Interviewer: The target is the microcompartment protein PduM from Enterococcus: MDGKAISNCMVTMSAIRIGSKNMDELVERIISIINQREQNTLFLSCRTPSHINQGISGFLYNKQIHLTEVDILFLERFIKKDTEDPLVRWLYQSYDYDCRLTFELAFSNTDLIPNELFNECSVKLLNNQGKQYFLFPNKVITYQQIAMLTQEDILLLAAKQLVTDLAKDRLREKKVIVVERSSTLC

The starting minibinder is: SQEMLRRLAEQAAARTLRLSRANGVDPNEESAQFRRVFHDVLAATVAARAELRVATGESPPPRRLR

This is the structural model for those sequences.
Amino acid sequence: MDGKAISNCMVTMSAIRIGSKNMDELVERIISIINQREQNTLFLSCRTPSHINQGISGFLYNKQIHLTEVDILFLERFIKKDTEDPLVRWLYQSYDYDCRLTFELAFSNTDLIPNELFNECSVKLLNNQGKQYFLFPNKVITYQQIAMLTQEDILLLAAKQLVTDLAKDRLREKKVIVVERSSTLC
Amino acid sequence: SQEMLRRLAEQAAARTLRLSRANGVDPNEESAQFRRVFHDVLAATVAARAELRVATGESPPPRRLR
């Protein structure tokens, strides 16, 4: 190996080390922010959705998007993917950034909650006290489906759904709130 | 994973550093350069998670269970 080849290698190594130091700092900053993003929640109200003017900035810095004061009319527009509603359009864009949506309802009547929200939408649904609703599409609810539910989680049962004895025991053990919904809307 | 995130960040940062050096821009400028790398890393991470879900049979975007 003549001195020119070694000299070129040393210059490349030096440039790599200088660029590597700057790259390492940039990489660590990016990793830190993305990891912090996993813990960040963007809160906004369904009634005053001024944050949608941020464009995609909300998605870049927040893994979770928590929408409060959600009413039934908004839920219907969201389920129908009514992209003429700017908030609906913005929320569906958030899925492209792997954001997790949480809707906190402004109402407590569980009969008004559309089943499609659980079956066709990727949304965590909360009552007005922050407790999570669960509804499963199966006619028979088994232990495996509800094993992860905990205290004060709210399981919604449609009129025709059945719960196995083992699942009932688990729900009682974990103090899960079980609500049987009216067949009128379900 | 953290290892996949580090690899993607290293690849994006290296590309950005080479382009900045070629154009004479300080690679430590935080504004548009940082945001561009950050966006690329995040998008790559989302794509990689989507491929993993398909390969493992995990349900697509509905996160009904966590």

Designer: All structures and binding outcomes here are computed, not measured.

Interviewer: What comes of changing the binder's N to S at position 28 and R to N at position 66?

Designer: Predicted binding is about the same, so the starting design remains the parent, the one we build on. Both positions lie in loops, and neither version docks reliably enough to compare contacts.

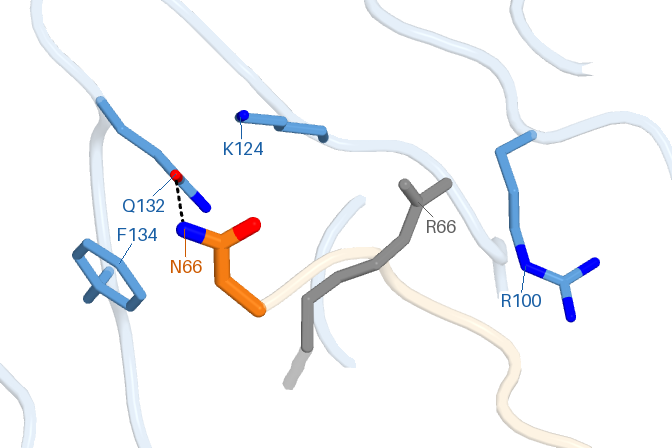
R to N at position 66, with the old side chain gray, the new one orange, and target R100, K124, Q132 and F134 blue. The close-ups each come from a single predicted structure, whose polar contacts are dashed; the text counts only contacts that most of the models share.

Interviewer: And V to I at position 46?

Designer: A predicted gain, making this the parent. The binder now has a credible placement, with I46 in its second helix against target Y97 and D98. Isoleucine's extra carbon may fill space that valine leaves open.

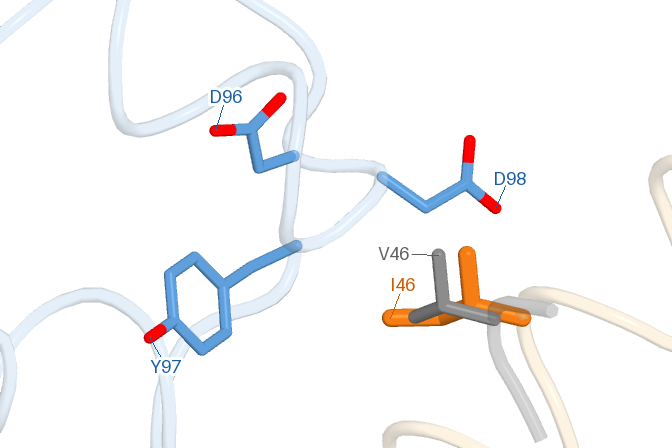
V to I at position 46, with target D96, Y97 and D98.

Interviewer: What about R to H at position 35 and L to F at position 42?

Designer: The predicted effect is neutral, and the parent stays. In the second helix, position 35 trades glancing contact with target S57 and L60 for M10. Position 42 leaves target R37, keeps L60 and adds I30, I33, I34 and Y61. But the binder shifts and its F34 loses hydrophobic packing, perhaps cancelling any benefit.

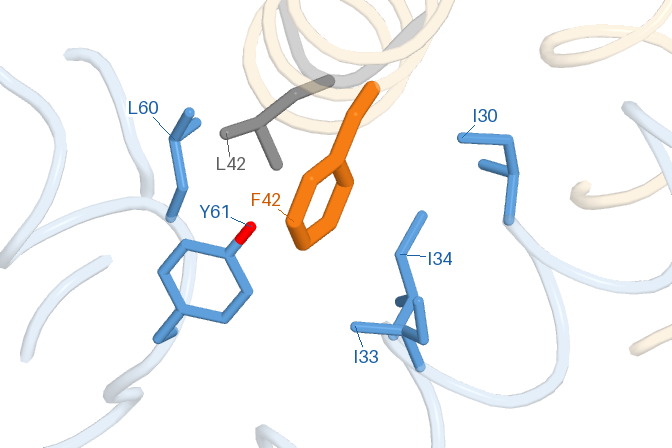
L to F at position 42, the parent overlaid on the new pose, with target I30, I33, I34, L60 and Y61.

Interviewer: Suppose L to F at position 42 comes with I to Y at position 46?

Designer: That design badly underperforms in silico, with no dependable placement. Since F42 is tolerated in the previous design, I suspect tyrosine is too bulky beside target Y97 and D98.

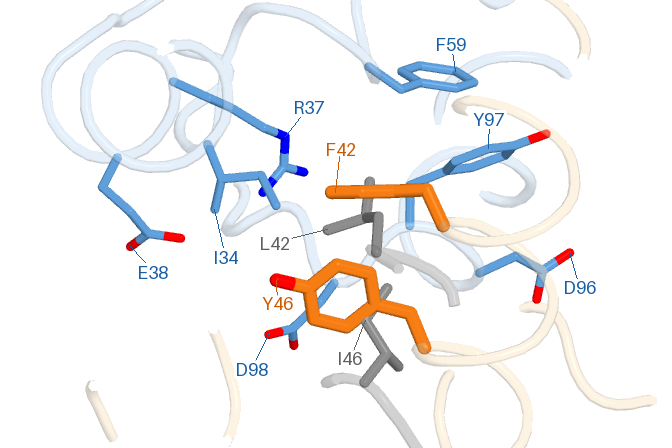
L to F at position 42 and I to Y at position 46, with target I34, R37 and Y97.

Interviewer: How about E to Y at position 10 and S to R at position 59?

Designer: The predicted effect is strongly positive, and both carry forward. On the first helix, Y10 keeps the contact with target V27, adds M23 and hydrogen-bonds to D24, an acid that may have repelled the old glutamate. Loop position 59, previously unengaged, forms a salt bridge with target D98, despite positive R100 nearby. The binder also shifts, and either substitution could be responsible.

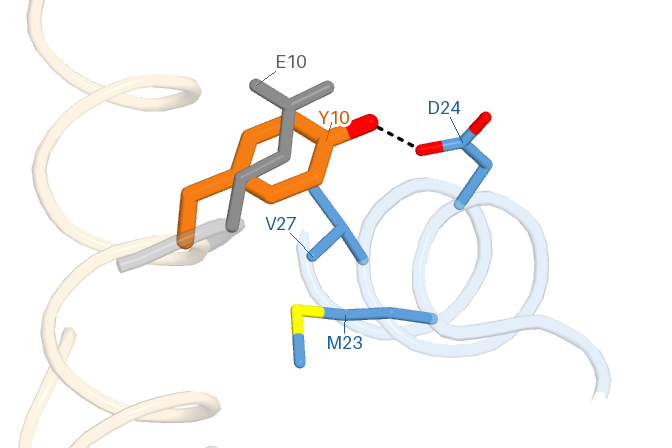
E to Y at position 10, with target M23, D24 and V27.

Interviewer: Next, I to M at position 46 and A to S at position 50?

Designer: A large predicted loss, and the docking becomes uncertain. The parent's I46 nestles among target I34, R37, L60 and Y97, while its A50 meets Y97 and D98. Flexible methionine and polar serine may fit this patch poorly.

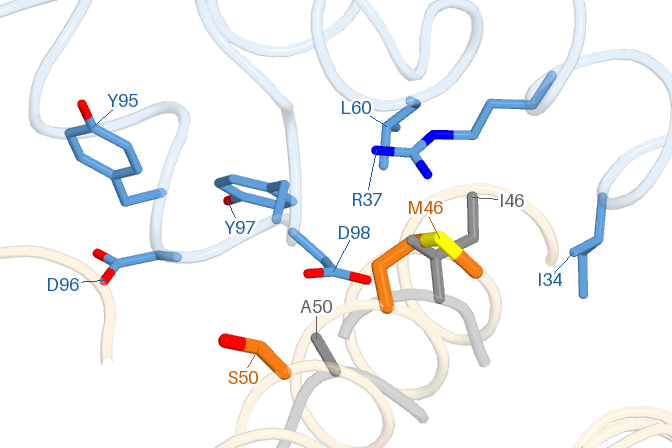
I to M at position 46 and A to S at position 50, with target I34, L60, Y97 and D98.

Interviewer: And V to M at position 37 with I to P at position 46?

Designer: Far less likely to bind, by the model, which finds no convincing arrangement. Binder V37 has no lasting contact, so the likelier cause is proline, which removes isoleucine's bulk and tends to break helices.

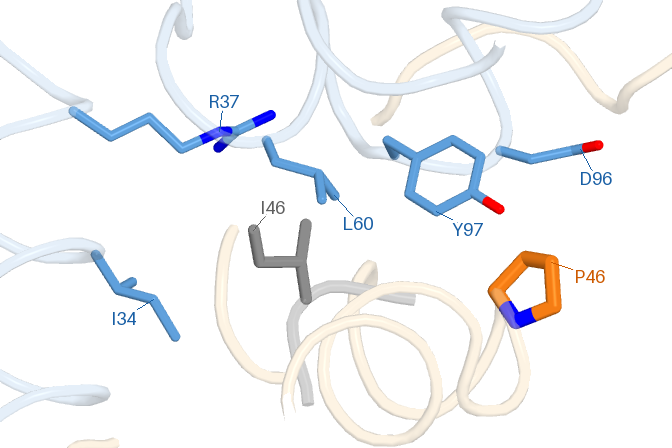
I to P at position 46, overlaid on the parent's pose, with target I34, R37, L60 and Y97.

Interviewer: What follows from A to R at position 13 and R to N at position 53?

Designer: The predicted effect is sharply negative, leaving no trustworthy pose. Arginine may crowd target M23, where the small alanine sits, while asparagine cannot keep position 53's salt bridge to target D98.

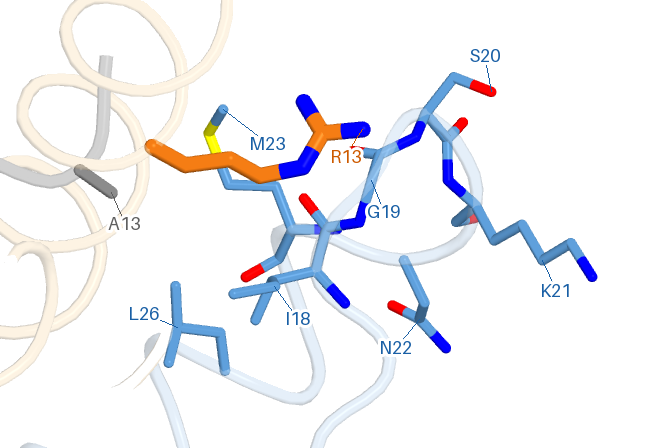
A to R at position 13, overlaid on the parent's pose, with target N22, M23 and L26.

Interviewer: Take R to L at position 6 and F to Y at position 34.

Designer: This design is predicted to bind much more weakly, and its placement is unresolved. The parent's R6 touches target I31 and pairs with E28, a charge interaction leucine cannot supply. Binder F34 has no stable partner, so contacts say little about tyrosine's role.

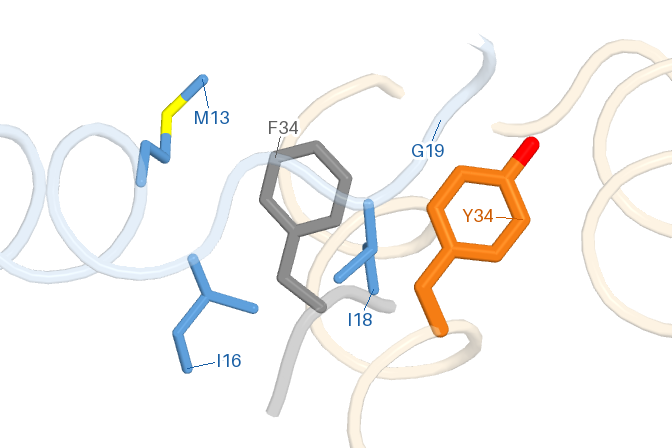
F to Y at position 34, overlaid on the parent's pose, with target M13, I16 and I18.

Interviewer: What about A to H at position 50 and L to F at position 65?

Designer: Essentially a tie in silico, so neither is kept. H50 gains a hydrogen bond to target D98 but leaves Y97, while tail position 65 lets go of target K81 and Y92. Gains and losses may balance.

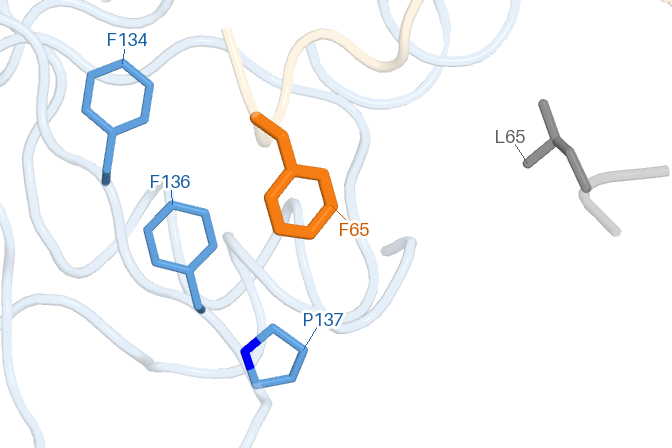
L to F at position 65, the parent overlaid on the new pose, with target F134, F136 and P137.

Interviewer: And F to L at position 34 with R to Y at position 63?

Designer: The predicted loss is large. Both positions gain packing, L34 against target L26 and I30, and Y63 against target Y95. However, the binder moves, pulling its F38 off target L26 and R29 and its L42 off I33, which may cost more.

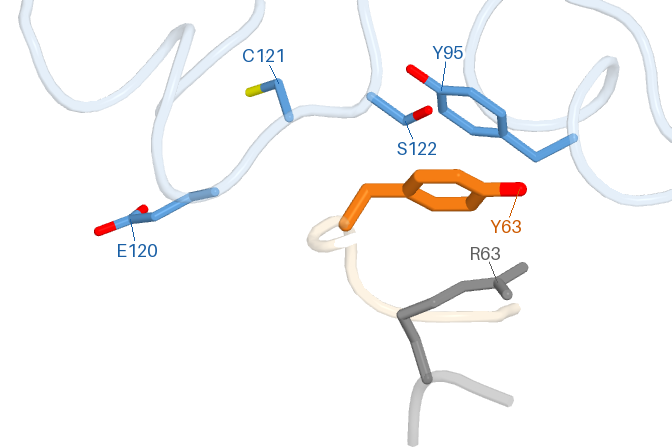
R to Y at position 63, the parent overlaid on the new pose, with target Y95 and S122.

Interviewer: How does A to M at position 13 fare?

Designer: It greatly underperforms in silico. Methionine keeps target M23 and reaches L26, but binder F38 and L42 again lose contacts as the pose changes. Together with the arginine design, this suggests position 13 has little spare room.

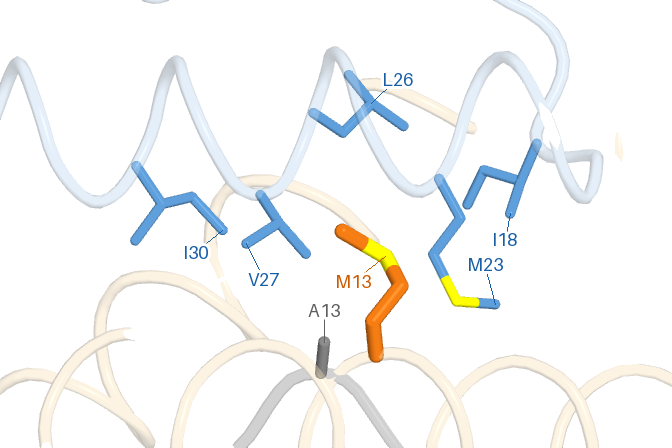
A to M at position 13, with target M23, L26 and V27.

Interviewer: Then R to V at position 6 and R to Y at position 63?

Designer: Binding is much less likely, by the model. V6 touches target V27 and I30, but the salt bridge to E28 is gone, and Y63 finds no steady partner. Binder L5 also slips off target I31 and I34. The missing charge pair plausibly contributes.

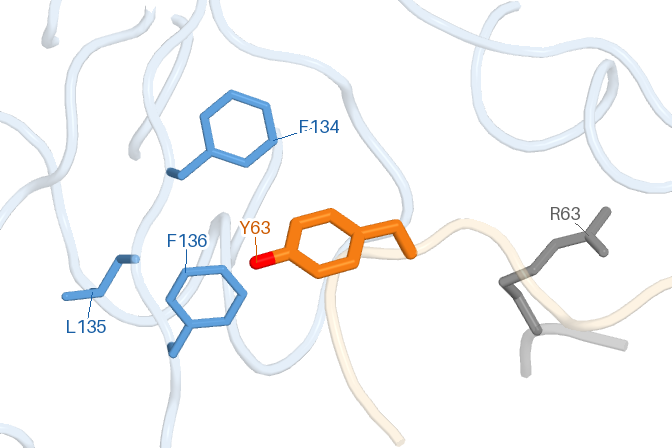
R to Y at position 63, the parent overlaid on the new pose, with target F134, L135 and F136.

Interviewer: What of L to Q at position 42 and R to P at position 63?

Designer: This design outperforms the parent in silico and replaces it. Q42 gives up leucine's broad hydrophobic contact but still touches target I30 and hydrogen-bonds to its backbone. P63 rests against target Y95 and S122, which arginine only grazes, and binder R64 gains a backbone hydrogen bond to target K81. Proline may steady the tail, though the two effects cannot be separated.

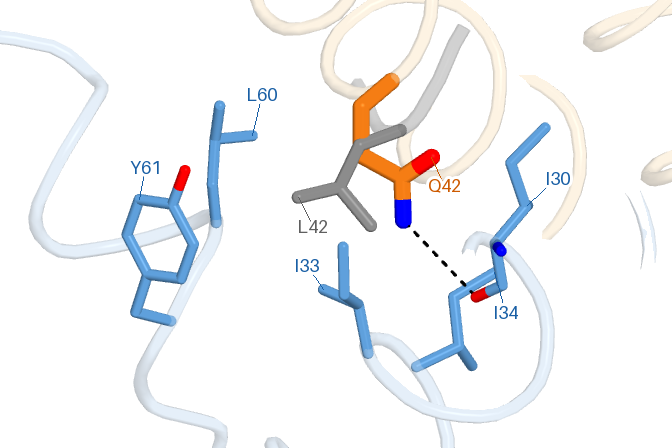
L to Q at position 42, with target I30, I33, I34, L60 and Y61.

Interviewer: And Q to L at position 42 with I to V at position 46?

Designer: A steep predicted loss, with no reliable docking. Restoring these starting residues removes the hydrogen bond to target I30 and probably loosens packing around target L60 and Y97.

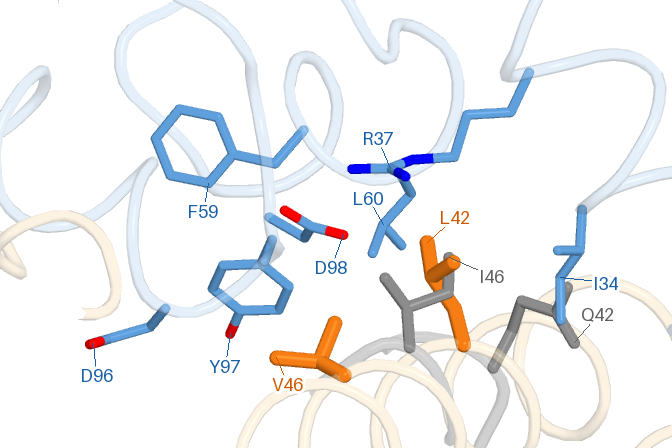
Q to L at position 42 and I to V at position 46, overlaid on the parent's pose, with target I34, L60 and Y97.

Interviewer: Which design comes out best overall?

Designer: The one carrying Y10, Q42, I46, R59 and P63, predicted to bind far more tightly than the start: SQEMLRRLAYQAAARTLRLSRANGVDPNEESAQFRRVFHDVQAATIAARAELRVATGERPPPPRLR

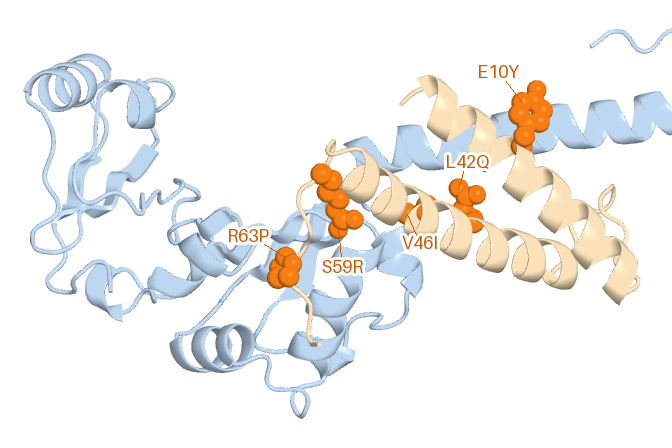
The final complex, with the target pale blue, the binder pale orange and side chains differing from the start as orange spheres.

Interviewer: So what does this target want from a binder?

Designer: The predictions favor covering its hydrophobic helical surface, from M23 to I34, with binder L5, Y10, L17, F38 and a small alanine at 13. They favor isoleucine at 46, against target I34, R37, L60 and Y97. Around that core, binder arginines at 6, 49, 53 and 59 meet the target acids E28, E38 and D98. A hydrogen-bonding glutamine at 42 and a rigid proline at 63 are favored as a pair.

They argue against enlarging position 13 and, from paired substitutions, against losing R6 or putting tyrosine, methionine or proline at 46. Extra local contacts appear to help little when they displace the rest of the interface.